Side-chain swaps in a minibinder against a spider BTB domain-containing protein

The site poses a problem of mixed chemistry: its helices expose tryptophan, tyrosine and phenylalanine rings among acidic, basic and small polar side chains. A binder has to cover the rings while accommodating the charges beside them. The target is a BTB domain-containing protein from Trichonephila inaurata madagascariensis, and the binder is an 81-residue minibinder. All structures and outcomes here are computed predictions, untested by experiment.

Target sequence: MHLNSTRILKENLESLYKENLLCDTNLKTKTGSFPAHKSIHSARSTVFKEMFTHNMKEKNTEYVYMEDLNDDTVQRLLQFIYTATLLDLQWDSACNLYAAADKYEIPSLKSECSSFFKDCSSHYKSL

Starting binder: MEEIKKELLEFIDRYPLNSSDRPFKEKMKEVVRNSKSVSELKRAVEELKEVAKYYSPLAKILADILLIRLEARAEEEERKQ

In silico complex, binder last:
């Protein structure tokens, strides 16, 4: 029973993100817009936490501009923030995601990307 | 040693640094080419990381990833002993 509670929680949070339910901010890239939840991002990222708790009254946080990130990186960031999962990483996507994790101070994401960099070499050589 | 150098040089070339970071990129490549051991290369990359603060944030990230790879390679070589 307890083992299934974590899976169900991840599925419920993923539904909020995928169905755009109760969103109160938008992550903007040069090419896309991604509805999101301030509270969930603040729980996972120190940078978002400071952004949404210090600037809410006077600064419009309806949009968070992420011009340096492409849509693939933002989508992977969102998947990780809401579900703690990373799927189908490749070297270039992991590099982009590591940079995003550093910028937004998400230590668990940096750790996952670091593990990918370490394991990729071992996997490649295990032919 | 030559295999890790080839890997890192290819990665440095693909890594998306800003044009203002080009001196850092070229210095990093020079360090990789000239180093004679994994230990020497790690120290040289650590030294370059110290100056990454004078470049874009991506310069620090490049140095971080190189160090992660070098640590993994050093551990792999110890296992083969």
């Amino acid at each position: 029973m307890h083992l299934n509670s974590t899976r169900i929680l991840k599925e419920n949070l993923e539904s909020l993100y995928k169905e755009n339910l109760l969103c109160d901010t938008n992550l903007k890239t040069k090419t896309g817009s991604f509805p999101a939840h301030k509270s969930i991002h603040s729980a996972r990222s120190t940078v978002f936490k400071e952004m949404f708790t210090h600037n809410m009254k006077e600064k419009n946080t309806e949009y968070v501009y992420m011009e340096d990130l492409n849509d693939d990186t933002v989508q992977r960031l969102l998947q990780f923030i809401y579900t703690a999962t990373l799927l189908d990483l490749q070297w270039d996507s992991a590099c982009n995601l590591y940079a995003a994790a550093d910028k937004y101070e998400i230590p668990s994401l940096k750790s996952e990307c670091s593990s990918f960099f370490k394991d990729c070499s071992s996997h490649y050589k295990s032919l | 040693m030559e295999e890790i150098k080839k890997e890192l040089l290819e990665f440095i070339d693909r890594y998306p640094l800003n044009s203002s970071d080009r001196p850092f990129k070229e210095k990093m490549k020079e360090v990789v080419r000239n180093s004679k051991s994994v230990s020497e290369l790690k120290r040289a990359v650590e030294e370059l990381k110290e100056v990454a603060k004078y470049y874009s944030p991506l310069a620090k990230i490049l140095a971080d990833i190189l160090l992660i790879r070098l640590e993994a390679r050093a551990e792999e070589e110890e296992r083969k002993q």

At the start, binder helix 4 lays I61, I65 and I68 across a target surface that includes C95, Y98 and F117, while helix 1 reaches target W91 and D92. Each step makes several swaps in the current lead, the best design so far.

Step 1. The swaps are E3W in helix 1 and I65M in helix 4. Binder E3 grazes target K125, and I65 rests on target C95 and F117. This variant is predicted to be a far weaker binder than the starting design, which remains the lead. No reliable pose emerges. Flexible methionine may fit less well than compact isoleucine, though the new tryptophan could also be responsible.

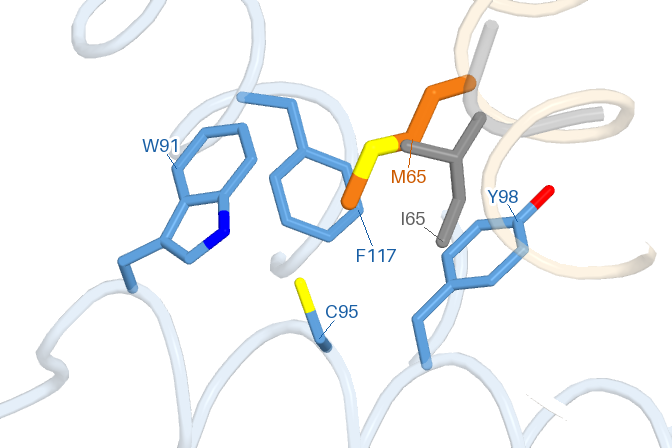
I65M beside target W91, C95, Y98 and F117, with the old side chain gray, the new one orange and target residues blue. Only one of the repeated predictions is pictured each time, with dashes for its possible hydrogen bonds; the text goes by what most predictions agree on, which may be fewer bonds.

Step 2. E3D comes with the loop swap Y15T. Binder E3 only brushes target K125, and Y15 has no stable partner. The variant is predicted to be affinity-enhancing and becomes the current lead. D3 makes no lasting contact, but T15 hydrogen-bonds to target W91 and sits against C95. Binder R14 and P16 also gain packing on target W91 and C95, respectively. A small hydroxyl-bearing residue plausibly lets the loop settle closer, although the two swaps are not tested apart.

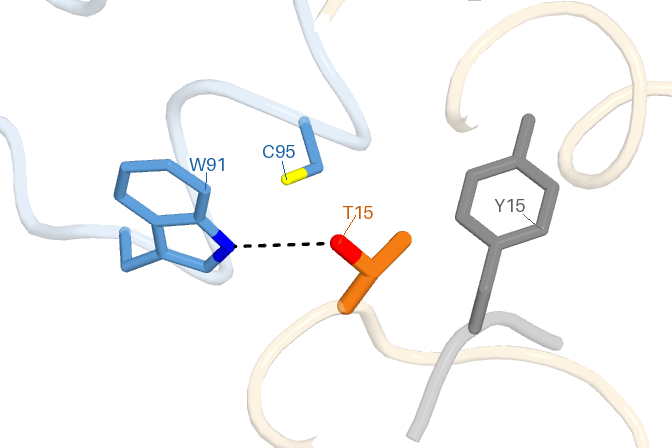
Y15T with target W91 and C95.

Step 3. E10Q alters a helix 1 residue lying against target Y124, and K60E alters a helix 4 residue salt-bridged to target D102. Relative to the current lead, the pair makes the predicted interaction much weaker and is dropped. The binder cannot be placed with confidence. Repulsion between the new glutamate and target D102 is a likely contributor.

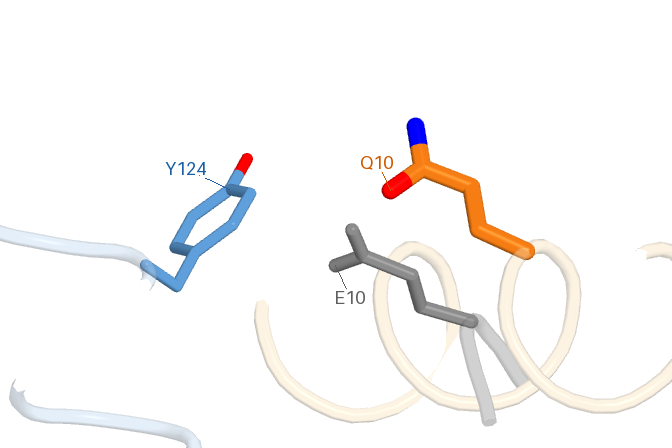
E10Q with target Y124.

Step 4. The swaps are P16Q, K60E and E76G. Loop residue P16 touches target C95, K60 pairs with target D102, and E76 in helix 4 has no regular contact. Predicted affinity stands far below that of the current lead, which is kept. The pose is again uncertain. The recurrence of K60E supports charge repulsion as a cause, though a looser loop or a glycine in the helix may add to it.

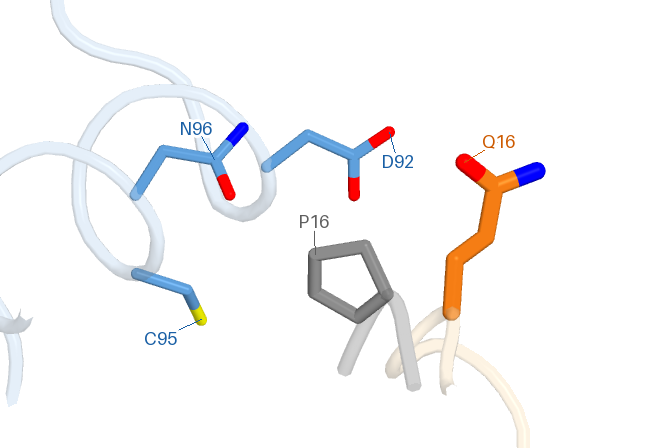
P16Q, with the variant laid onto the earlier design's pose, near target D92, C95 and N96.

Step 5. R14G and D64M change residues that lean on target rings: R14 in helix 1 on W91, and D64 in helix 4 on Y98. This variant is modelled as a much weaker binder than the current lead and is set aside. There is no dependable pose to inspect. Glycine may destabilize the end of helix 1, and methionine removes a polar group beside the target tyrosine.

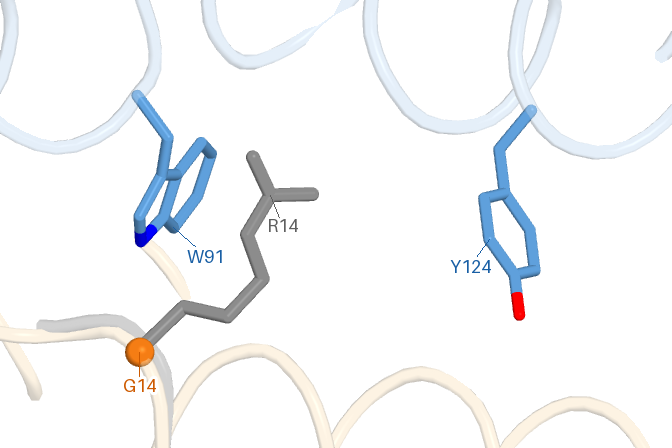
R14G with target W91 and Y124.

Step 6. E7M in helix 1 accompanies I65L. Binder E7 skims target S121 and Y124, while I65 now lies against target W91 and F117. The variant is computed to be affinity-lowering, so the lead stays. M7 packs against target S121, L65 meets target C95, Y98 and F117, and binder R14 forms a salt bridge to target D92. Leucine's different branching may cost useful packing on target W91, but the contacts give no clear explanation.

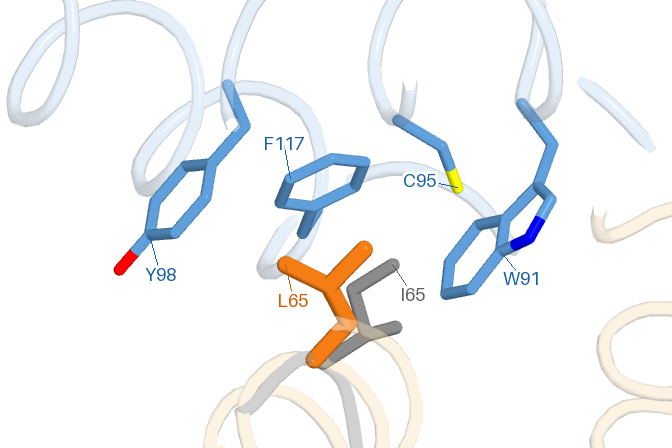
I65L among target W91, C95, Y98 and F117.

Step 7. The swaps are F11D and P16K. F11 in helix 1 contacts target W91, S121 and Y124, and P16 contacts target C95. Relative to the current lead, they make the predicted interaction much stronger, and both are carried forward. D11 keeps only the contact with target W91, and K16 has no steady partner in this pose. Binder R69 trades its hydrogen bond to target S121 for one to the F117 backbone, and packs against target W91 and F117. Removing the bulky phenyl ring may allow this rearrangement, though either swap could drive the gain.

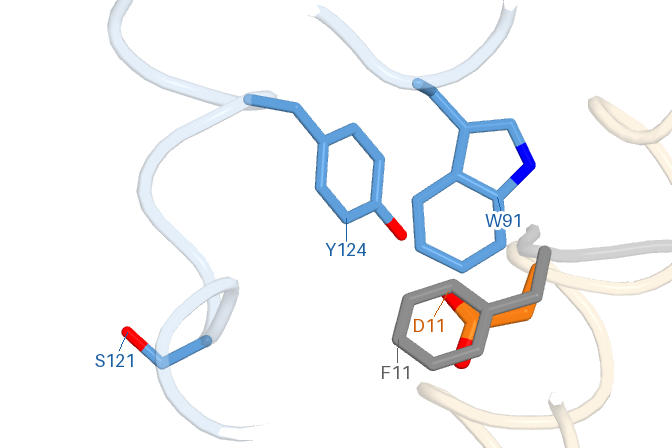
F11D with target W91, S121 and Y124.

Step 8. D11P is paired with I61Q. Binder D11 touches target W91, and I61 in helix 4 covers target Y98, A99 and D102. Modelled affinity falls far below that of the current lead, and neither swap is kept. No trustworthy pose is found. Proline probably disturbs helix 1, and glutamine puts an amide where a hydrocarbon covered a largely nonpolar patch.

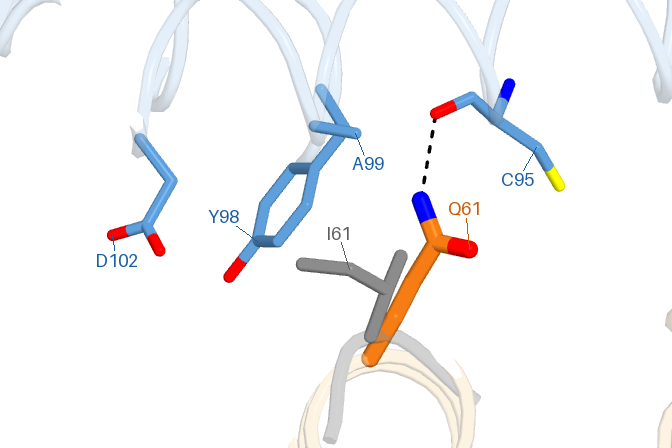
I61Q with target C95, Y98, A99 and D102.

Step 9. K60N, I61V and R69K all fall in helix 4. K60 bridges to target D102 but lies near the like-charged target K110, and I61 covers target Y98, A99 and D102. R69 packs against target W91, F117 and C120, hydrogen-bonding to the backbone of the last two. This variant is predicted to be a stronger binder than the current lead and replaces it. N60 and K69 make only glancing contacts, while V61 covers target C95, Y98 and A99. Binder E7 gains a hydrogen bond to target S121 and binder L58 reaches target C95, although I65 and I68 give up some packing. Smaller side chains and relief of the lysine repulsion may let the binder seat better.

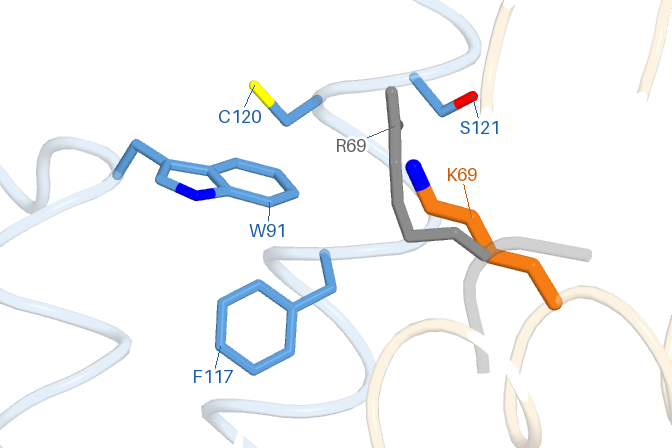
R69K with target W91, F117, C120 and S121.

Step 10. E7N and T15W replace two hydrogen-bonding residues: E7 bonds to target S121, and T15 to target W91. The variant is predicted to be strongly affinity-lowering and is discarded. N7 just reaches target Y124, and W15 lies on target W91 and C95. Binder L58 and V61 lose target C95, and binder K16 loses its packing on target D92. The large indole may be crowding its neighbours off the surface.

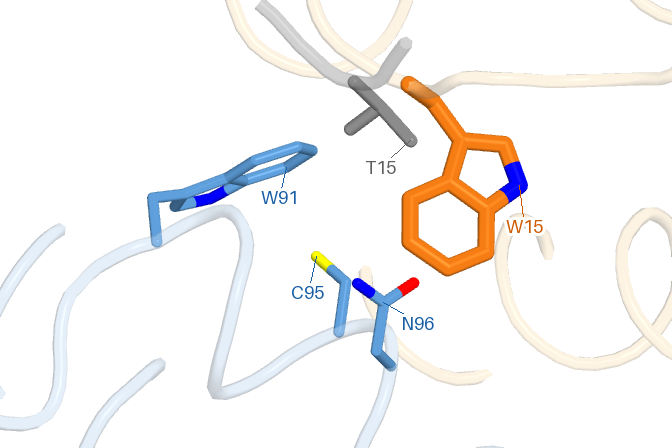
T15W with target W91, C95 and N96.

Step 11. The swaps are R14H, D64E and I65A. R14 rests on target W91, D64 packs against and hydrogen-bonds to target Y98, and I65 touches target W91 and F117. Together they make the predicted interaction neither stronger nor weaker, so the current lead stays. The pose shifts, with H14 grazing target D92, E64 keeping only its packing, and A65 still meeting both rings. Binder E7 loses its hydrogen bond and K16 its salt bridge to target D92. New backbone hydrogen bonds, from binder D11 to target W91 and binder K16 to target D92, may compensate.

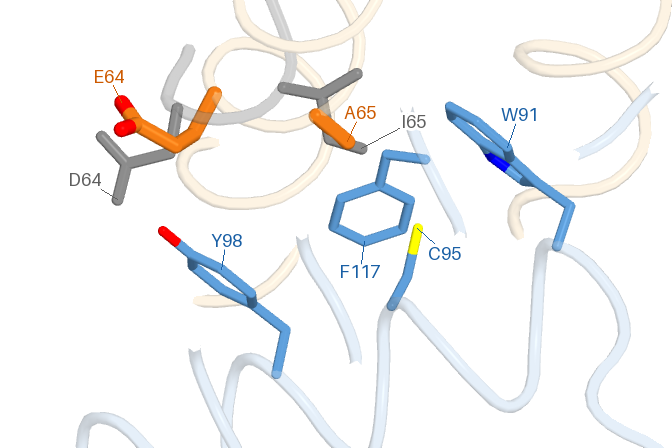
I65A and D64E with target W91, C95, Y98 and F117.

Step 12. E7S, T15Q and R73Q come together. E7 bonds to target S121 and T15 to target W91, while R73 in helix 4 has no consistent contact. Expected affinity stands far below that of the current lead, which is retained. S7 scarcely reaches target S121, Q15 still hydrogen-bonds to target W91, and Q73 stays unengaged. These contacts do not explain so large a drop, though glutamine's extra length may suit the loop poorly.

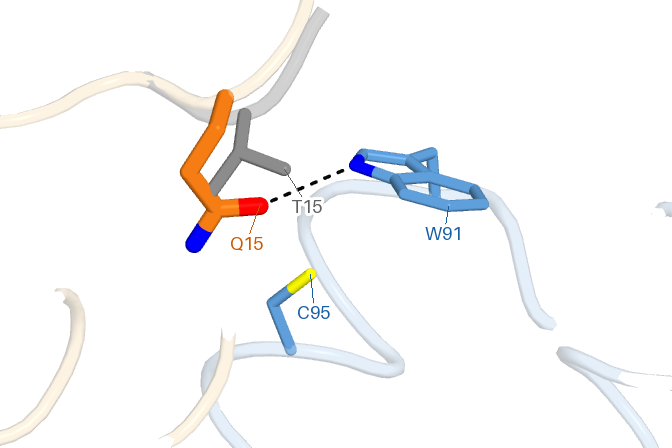
T15Q with target W91 and C95.

Step 13. V61L, D64Y and I68N run along one face of helix 4. V61 covers target C95, Y98 and A99, D64 bonds to target Y98, and I68 lies against target S114 and K118. This variant is computed to be a far weaker binder than the current lead and is dropped. The binder moves: L61 meets target Y98 and F117, Y64 and N68 make only marginal contacts, and E7 leaves target S121. Added bulk at two positions and lost hydrophobic surface at the third probably spoil the fit.

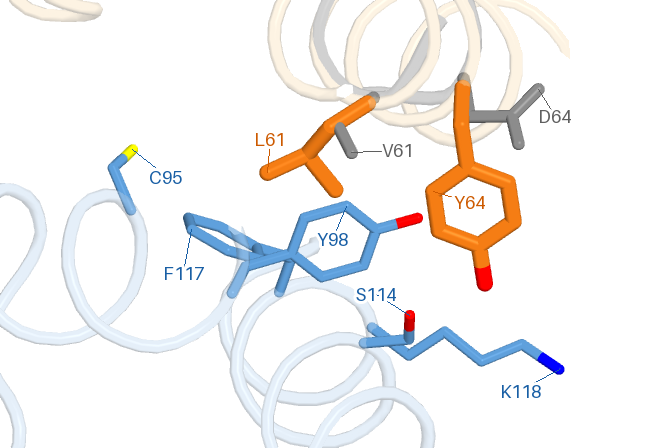
V61L and D64Y, with the old binder laid onto the new pose, near target C95, Y98, S114, F117 and K118.

Step 14. E7D joins the helix 4 swaps P57T and L58P. E7 bonds to target S121, P57 brushes target A99, and L58 touches target C95. The variant is predicted to be affinity-preserving, and the lead is unchanged. D7 keeps the hydrogen bond, T57 remains peripheral, and P58 loses steady contact, while binder I68 gains target Y98. The leucine's packing seems either dispensable or offset by that gain.

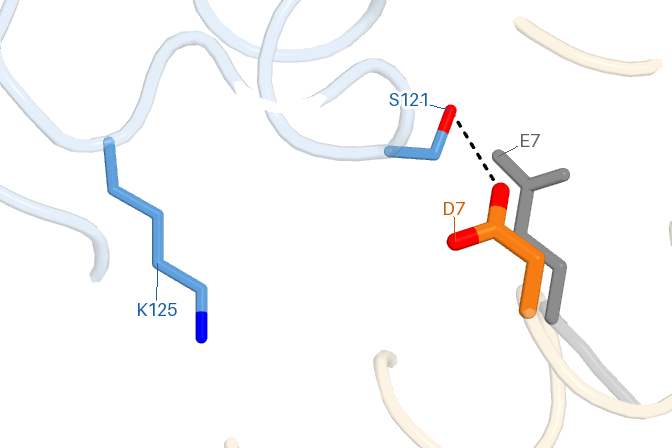
E7D with target S121 and K125.

Step 15. The swaps are T15I, K16Y and D64E. T15 hydrogen-bonds to target W91, K16 forms a salt bridge with target D92, and D64 hydrogen-bonds to target Y98. Relative to the current lead, they make the modelled interaction weaker and are not kept. I15 packs against target C95, E64 packs against target Y98, and Y16 finds no stable partner. All three polar links are gone. Since D64E is tolerated in step 11, the loop swaps are the likelier cause.

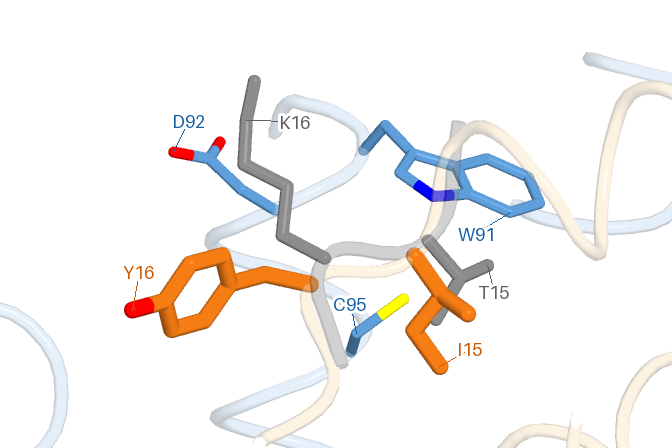
T15I and K16Y with target W91, D92 and C95.

Step 16. E7T and R14V are combined with A72V in helix 4. E7 bonds to target S121, R14 rests on target W91, and A72 grazes target K118. Predicted affinity stands about level with that of the current lead, which stays. T7 only skims target Y124, V14 still packs against target W91, and V72 packs against target K118. The hydrogen bond at binder position 7 thus appears replaceable, perhaps by the added packing.

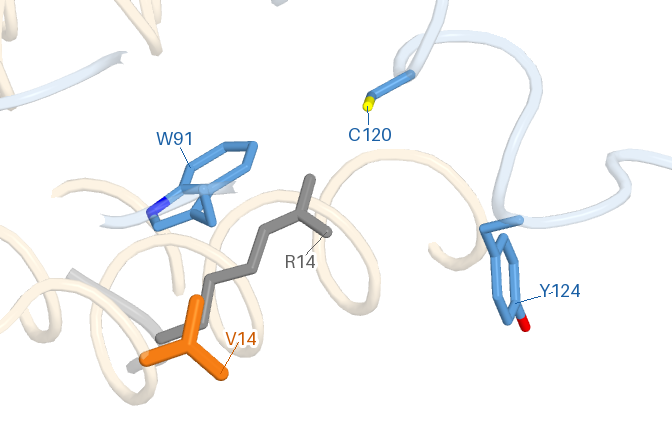
R14V with target W91, C120 and Y124.

Step 17. The swaps are D3L, L58S and D64I. D3 has no steady partner, L58 touches target C95, and D64 bonds to target Y98. This variant is predicted to be a weaker binder than the current lead and is not adopted. L3 brushes target H123, S58 disengages, and I64 packs against target Y98 without a hydrogen bond. Losing the L58 contact is tolerated in step 14, which points tentatively to position 64.

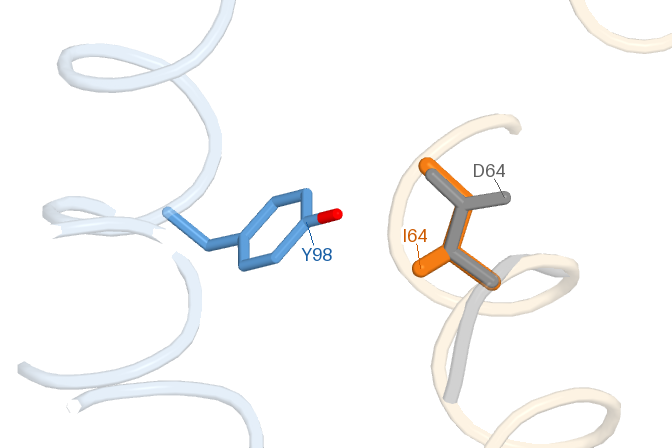
D64I with target Y98.

The best design is the lead from step 9, carrying E3D, F11D, Y15T, P16K, K60N, I61V and R69K. Its interface is modelled with confidence, and it is predicted to bind far better than the start.

Final binder: MEDIKKELLEDIDRTKLNSSDRPFKEKMKEVVRNSKSVSELKRAVEELKEVAKYYSPLANVLADILLIKLEARAEEEERKQ

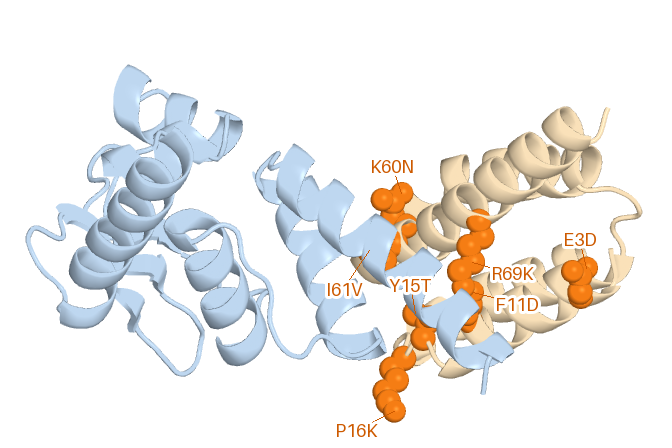
The whole final complex, with the target pale blue, the binder pale orange and side chains that differ from the start as orange spheres.

For this target, the predictions favor compact hydrophobic side chains on helix 4, flanked by short polar ones. Binder V61 covers target C95, Y98 and A99, I65 meets target W91 and F117, and I68 lies on target S114 and K118. An acidic residue suits binder position 64, where aspartate hydrogen-bonds to target Y98.

Around target W91, the favored binder has aspartate at 11 and a small hydrogen-bonding threonine at 15, with lysine at 16 pairing with target D92. Binder position 7 can bond to target S121 through glutamate or aspartate, though that bond appears optional. Positions 14 and 58 also allow some variety.

The predictions disfavor variants with larger residues at binder position 15, glutamate at 60 beside target D102, amides at 61 or 68, hydrophobic or aromatic residues at 64, or proline or glycine at the contact positions of helix 1. Every swap is made alongside others, so these preferences remain inferences. Overall they suggest that fit matters more than bulk, since each improved design includes smaller side chains at the interface.